Residue replacements in a nanobody modelled against a DUF86 domain-containing protein

The target is a DUF86 domain-containing protein from Campylobacterales; the sequence used may be one domain of it.

Target sequence: MSRVIELFLFDVLVAICKIEKTISDFDNSNDLKHNYLAWDSVIREFEIIGEAAKHLLDADILEKDKREIVNFRNVLVHEYFGIDEDEVYEIGKYKLQALKQTIISKIRCIENNLKLELIEDFLEENNYLHFIKIELENLK

The starting binder is a nanobody of 116 residues, numbered sequentially along the chain.

Starting design: QVQLQESGGGLVQPGGSLRLSCAASGDIDSISAMGWYRQSPGKQRELVATIVSGKLPLHVYSVKGRFTISRENAKNAWYLQMNSLKPEDTGVYYCHAVIDPDDSSWGQGTQVTVSS

Co-folded model of the target and the binder:
Amino acid sequence: MSRVIELFLFDVLVAICKIEKTISDFDNSNDLKHNYLAWDSVIREFEIIGEAAKHLLDADILEKDKREIVNFRNVLVHEYFGIDEDEVYEIGKYKLQALKQTIISKIRCIENNLKLELIEDFLEENNYLHFIKIELENLK
Amino acid sequence: QVQLQESGGGLVQPGGSLRLSCAASGDIDSISAMGWYRQSPGKQRELVATIVSGKLPLHVYSVKGRFTISRENAKNAWYLQMNSLKPEDTGVYYCHAVIDPDDSSWGQGTQVTVSS
């Protein structure tokens, strides 16, 4: 039961790391948007973050001030073609760090046996992504 | 359910200002974001401004620096302050409440006409 809820913490972490990695290849929002693979990937990862964060909020694992990322996901779903690429770029590049640190803090509070088991499960799924592997190993 | 009513539109000269209001009723706490859209003659409806419930700012594209969206929590009202209006800002302005991925609500719209 609680193992399912804690998995959403890792879903958010992995999605944030993917956004950070993808955006790091771009110096501006215009170049990001005009690379459709990168753009669609960033948008998809925000959708994953919003869905996982909603579960964590509903379970009182995240505090209500984190609902803003869920609300942002809802805007992306409804307003995809009107979304200002500067805002997507700015949020992805500069504003996810606070959420990332909160998520890491929550992961570190997981009971140790369960935490290590979940880390190993996520390593097995993501070890082909070196930047994710480093992030997960650092949680041990 | 959420019901929305726009107000504040009208005729204004180029360079002038208007403040649009969107009054919301019903399940206000379910609103994830409030947006303003406009539909100019012969064009598709386009996003003008969005404010995400909470503290994440979202800015509009072609009106950045001229239009400001804000919320007055005590009145369950959202505002679009439009400054330095241009003829191309003419259109019907709608407020749009986003509830969740599958649910949203639209207002009836208010006409803004920028003409000398």

The structures and binding effects reported here are all computed; none has been measured. In the starting model, the nanobody sits mainly on helical parts of the target. CDR1 contributes Ser32, which hydrogen-bonds to target Asn71 and Asn74. CDR2 runs past target Glu68, Asn71, Phe72, Val75 and Glu87, using Val52, Leu56 and Leu58 for side-chain packing and Ser53, Lys55 and His59 for backbone hydrogen bonds. CDR3 places Val98 against target Asn74 and His78, while Asp100 and Pro101 form backbone hydrogen bonds to His78. Framework residues Tyr37, Leu47 and Tyr61 reach target Glu79 and Gly82. Each step below is compared with the reference, meaning the best-ranked design up to that point.

1. The first replacement is Ser32 to Thr, in CDR1. Ser32 hydrogen-bonds to and packs against target Asn71 and Asn74. Thr keeps the hydroxyl and adds a methyl group. The variant ranks worse, and the starting design remains the reference. The model does not place Thr32 reliably, so its contacts cannot be read. The extra bulk may be poorly tolerated here.

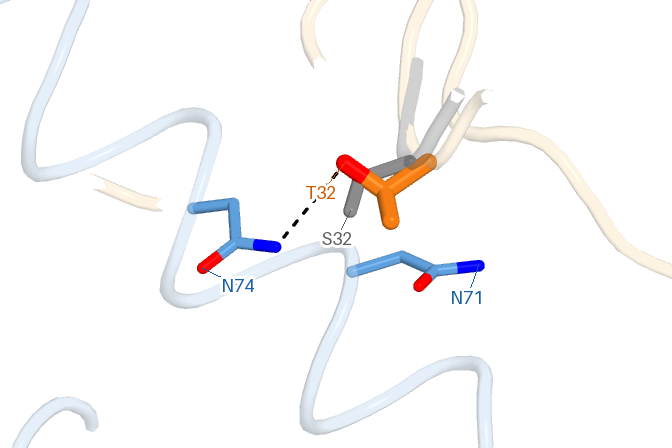
Ser32 to Thr beside target Asn71 and Asn74, with the old side chain in gray, the new one in orange and the target's residues in blue. Each close-up shows one of several predicted models, with close polar atoms joined by dashes; a bond that most other predictions lack is treated as absent in the text.

2. The same CDR1 position is tested with Ser32 to Leu, which exchanges a small hydroxyl side chain for a larger, greasy one. In the reference, Ser32 still bonds to target Asn71 and Asn74. Computed binding goes down, and the reference stands. Leu32 has no dependable position in the model. It cannot hydrogen-bond through its side chain, a likely handicap beside two Asn residues.

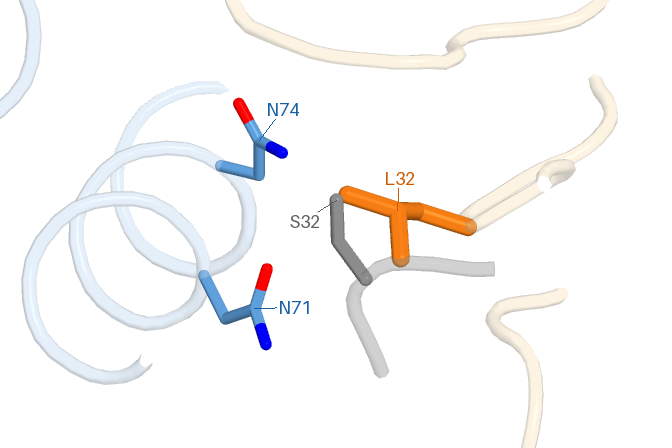
Ser32 to Leu, shown with target Asn71 and Asn74.

3. Lys55 to Arg, in CDR2, keeps the positive charge but changes the side chain's size and shape. Lys55 packs against target Glu68 and bonds to it through its backbone. This replacement is predicted to be harmful, so Lys55 stays. The pose of Arg55 is too uncertain to interpret. Since both residues are positively charged, charge alone does not account for the result.

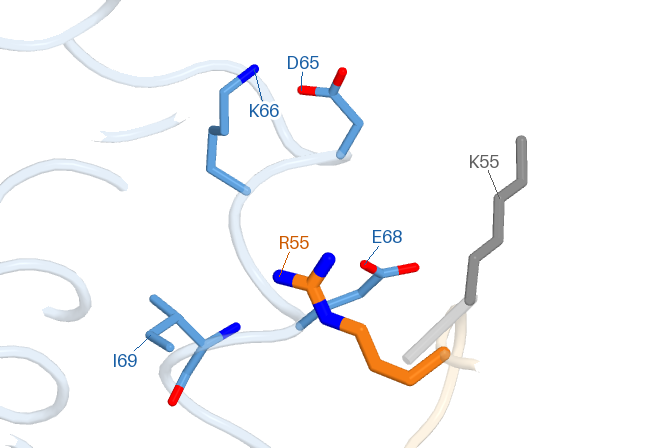
Lys55 to Arg, laid onto the earlier design's pose, near target Asp65, Lys66, Glu68 and Ile69.

4. Asp103 to Asn, in CDR3, removes a negative charge while keeping a similar size. Asp103 makes only marginal contact with target His78. The variant ranks better and becomes the new reference. Asn103 touches His78 just as lightly, and Leu56 loses its packing on target Glu68, so the contacts do not explain the gain. The lost charge may matter, but the model does not show how.

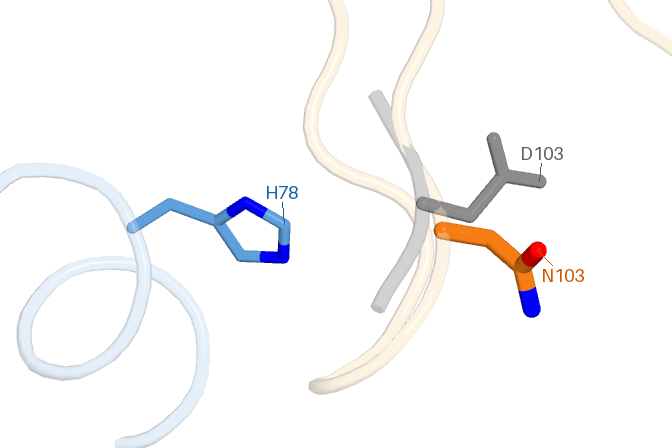
Asp103 to Asn, shown with target His78.

5. Two replacements come together: Leu56 to Lys in CDR2 and Val98 to Ser in CDR3. Leu56 now only grazes target Glu68, whereas Val98 packs against target Asn74 and His78. The pair is predicted to weaken binding greatly, and the reference is unchanged. Neither new side chain is confidently placed. Ser98 is smaller and more polar than Val, which may cost packing, but the two effects cannot be separated.

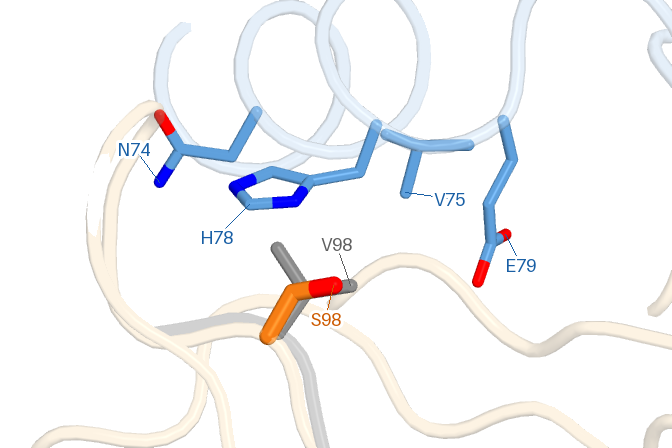
Val98 to Ser, laid onto the earlier design's pose, near target Asn74, Val75, His78 and Glu79.

6. The same two positions change again, with Leu56 to Tyr and Val98 to Ile. As before, Leu56 has slight contact with target Glu68, and Val98 packs on Asn74 and His78. Together they are predicted to be helpful, and both are carried forward. Tyr56 hydrogen-bonds to and packs on Glu68, while Ile98 extends its packing to Val75 and Glu79. Ile's larger hydrophobic side chain probably helps there, though this step alone does not divide the credit.

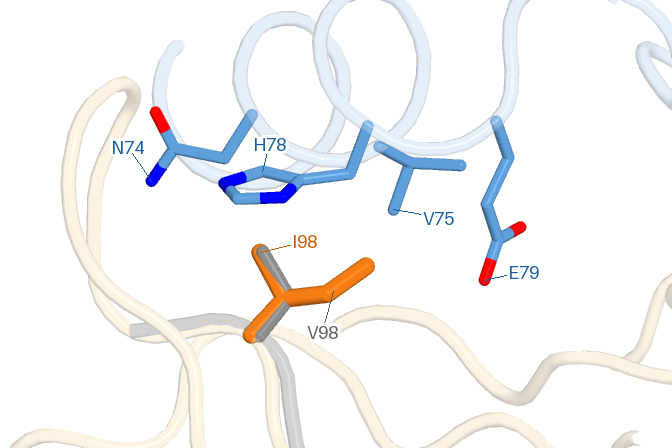
Val98 to Ile, shown with target Asn74, Val75, His78 and Glu79.

7. Tyr56 to Leu reverses one half of that pair while Ile98 remains. Tyr56 bonds to and packs on target Glu68. The outcome is predicted to be near neutral: the variant ranks about level, and the reference keeps Tyr56. Leu56 has little contact with Glu68, and the salt bridge from Lys55 to Glu68 disappears. Because these losses cost so little, most of the preceding gain probably came from Ile98.

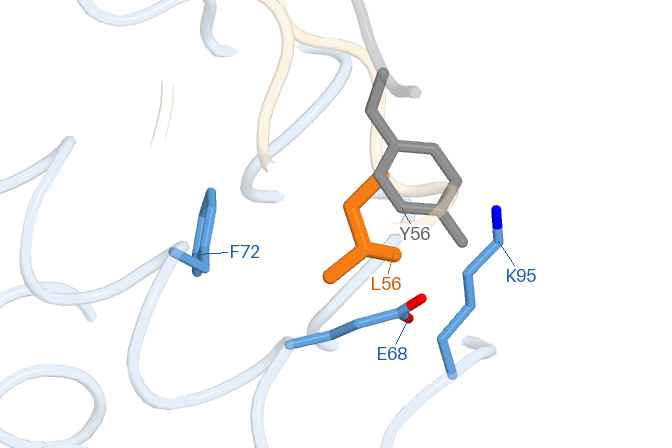
Tyr56 to Leu, shown with target Glu68, Phe72 and Lys95.

8. In CDR3, Asp100 to His replaces an acidic side chain with a larger aromatic one. Asp100 forms a backbone hydrogen bond to target His78. The variant ranks far lower, and Asp100 is retained. His100 cannot be placed with confidence. Losing the negative charge close to His78 may be part of the cause.

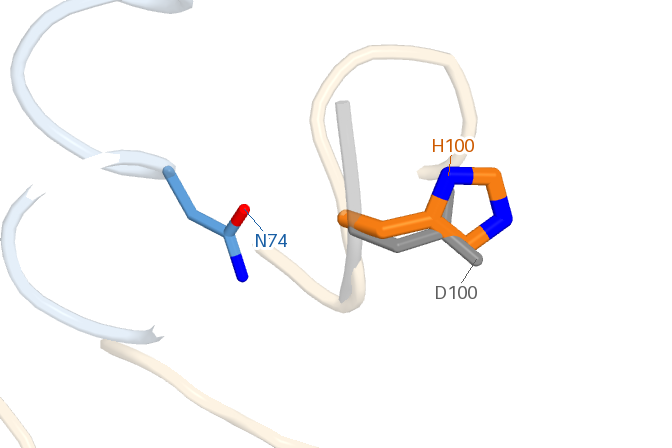
Asp100 to His, shown with target Asn74.

9. Two CDR2 replacements are combined: Thr50 to Asn and Val52 to Gln. Thr50 packs on target Val75 and Glu79 and hydrogen-bonds to Glu79; Val52 packs on Asn71 and Val75. Computed binding goes down sharply, leaving the reference in place. Asn50 keeps only faint contact with Val75 and Glu79, and Gln52 packs on Phe72 instead. More polar side chains probably suit Val75 less well, but the pair hides each one's share.

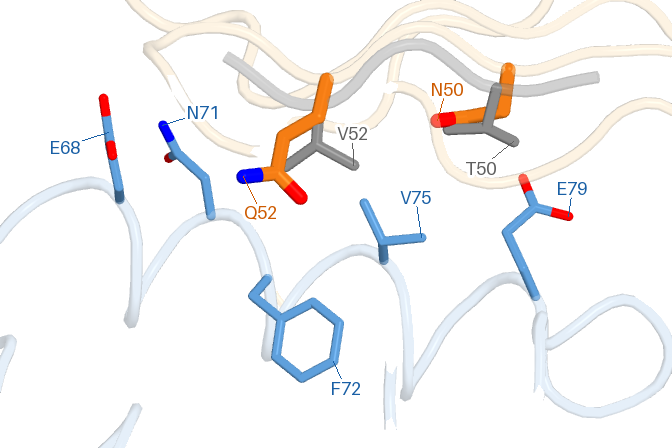
Val52 to Gln and Thr50 to Asn, shown with target Glu68, Asn71, Phe72, Val75 and Glu79.

10. Pro101 to Trp puts a large aromatic side chain into CDR3. Pro101 packs on target Arg73 and bonds to His78 through its backbone. The replacement is predicted to be very harmful, and Pro101 stays. Trp101 keeps the backbone bond to His78, adds another to Asn74 and packs on Val77, but loses Arg73. These contacts do not explain so large a drop; Trp's bulk may disturb the loop.

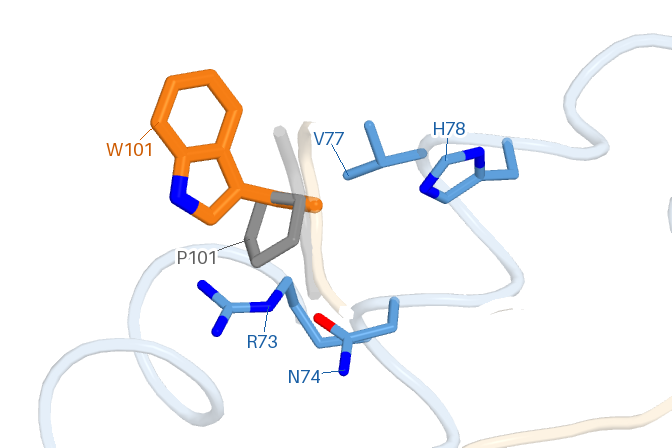
Pro101 to Trp, shown with target Arg73, Asn74, Val77 and His78.

11. Ser53 to Tyr enlarges a small CDR2 side chain that hydrogen-bonds to target Asn71. This variant ranks much worse than the reference, which is kept. Tyr53 scarcely meets Asn71, and both Thr50 and Val52 lose packing on Val75, although Tyr37 gains contact with Glu79. The likely problem is size, with the larger ring displacing its neighbours.

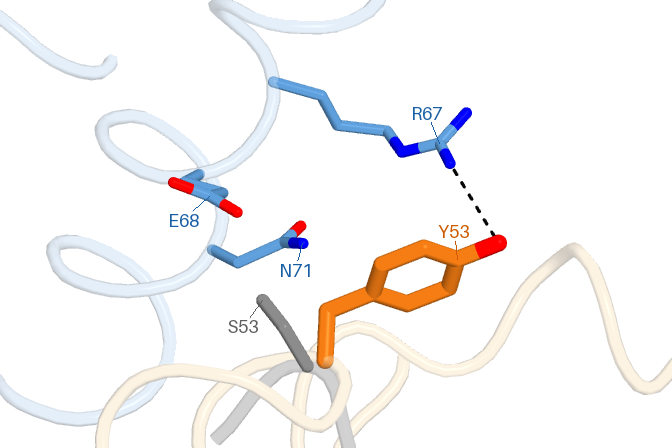
Ser53 to Tyr, shown with target Arg67, Glu68 and Asn71.

12. Val52 to His and Tyr56 to His are made together in CDR2. Val52 packs on target Asn71 and Val75, and Tyr56 bonds to and packs on Glu68. The pair is predicted to weaken binding severely, so neither is adopted. Both His side chains lack a trustworthy pose. Polar His may be a poor substitute for Val beside Val75, but the pair leaves the cause unresolved.

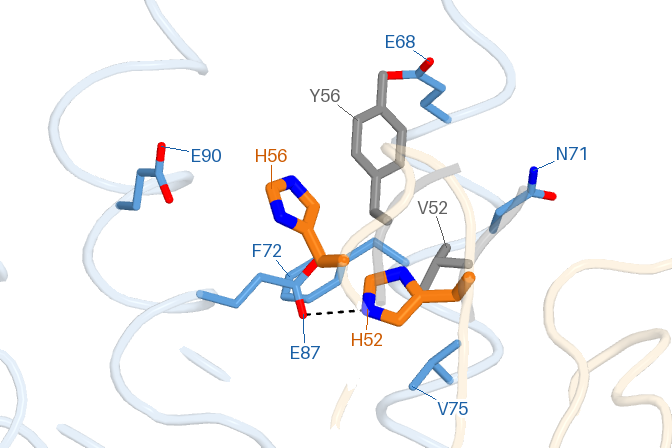
Val52 to His and Tyr56 to His, shown with target Glu68, Asn71, Phe72, Val75, Glu87 and Glu90.

13. Ser32 to Ile in CDR1 is paired with Ser53 to Gly in CDR2. Ser32 bonds to target Asn71 and Asn74, and Ser53 bonds to Asn71. A large fall in predicted binding follows, and the reference keeps both Ser residues. The model settles on no clear position for either replacement. Neither new side chain can hydrogen-bond, which probably hurts beside Asn71 and Asn74.

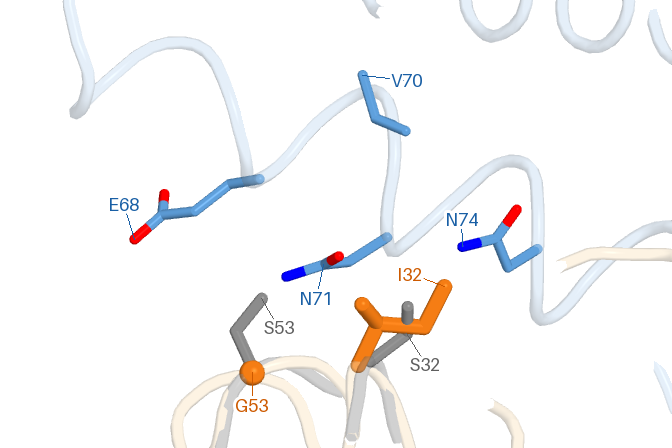
Ser32 to Ile and Ser53 to Gly, laid onto the earlier design's pose, near target Glu68, Val70, Asn71 and Asn74.

14. Val52 to Trp and Leu58 to Ile change two hydrophobic CDR2 residues at once. Val52 packs on target Asn71 and Val75; Leu58 packs on Asp84 and Glu87. The pair ranks higher and becomes the reference. Trp52 packs across Glu68, Asn71, Phe72, Val75 and Ile91 and hydrogen-bonds to Glu87, while Ile58 keeps only Asp84. The broad aromatic surface of Trp52 is the likelier source of the gain, although Ile58 was not tested alone.

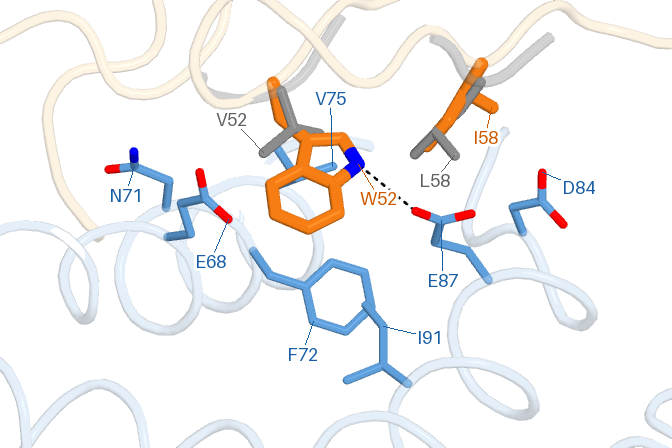
Val52 to Trp and Leu58 to Ile, shown with target Glu68, Asn71, Phe72, Val75, Asp84, Glu87 and Ile91.

15. Trp52 to Tyr and Tyr56 to Asn alter CDR2 together. Trp52 has the broad contacts just described, and Tyr56 bonds to and packs on target Glu68. Binding is predicted to be weaker, and the reference holds. Tyr52 loses Ile91 but keeps the other contacts; Asn56 keeps its hydrogen bond to Glu68 without the packing. The Lys55 salt bridge to Glu68 also goes. Smaller side chains at both positions probably cover less of the target, with the shares unknown.

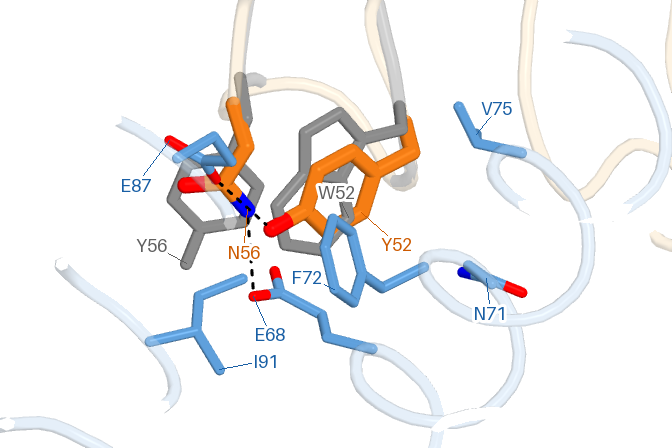
Trp52 to Tyr and Tyr56 to Asn, shown with target Glu68, Asn71, Phe72, Val75, Glu87 and Ile91.

The best-ranked design is therefore the reference from step 14. It carries Trp52, Tyr56, Ile58, Ile98 and Asn103, and is predicted to bind far better than the starting design.

Final design: QVQLQESGGGLVQPGGSLRLSCAASGDIDSISAMGWYRQSPGKQRELVATIWSGKYPIHVYSVKGRFTISRENAKNAWYLQMNSLKPEDTGVYYCHAIIDPDNSSWGQGTQVTVSS

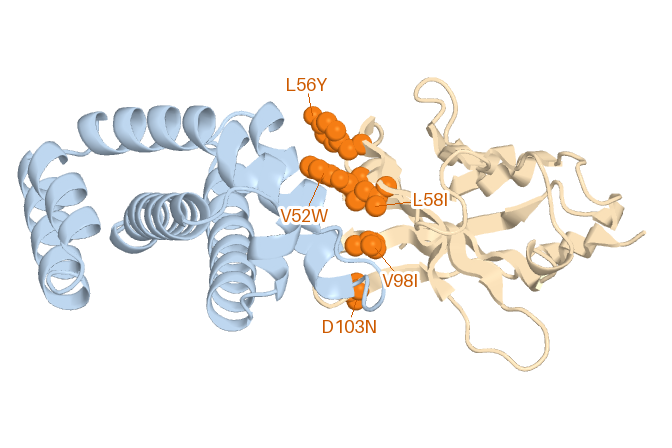
The whole final complex, with the target in pale blue, the binder in pale orange and the side chains that differ from the start as orange spheres.

For this target, the predictions favor a broad CDR2 contact anchored by a large aromatic residue at position 52, facing Phe72, Val75 and Ile91. Gln, His and Tyr there all rank lower, though always alongside another replacement. Position 98 in CDR3 favors a hydrophobic side chain, with Ile preferred to Val beside target Val75 and His78. Positions 32 and 53 favor small Ser near Asn71; larger residues at either site are best avoided. Lys55 is preferred to Arg near Glu68, for reasons the contacts leave open. Position 56 is more forgiving: Tyr and Leu rank about equally, while Lys, His and Asn appear only in losing pairs. In CDR3, Asp100 and Pro101 are best retained near His78, and Asn103 is favored over Asp without a clear contact-based reason. Thr50 and Ile58 belong to the best design, but their separate contributions remain untested.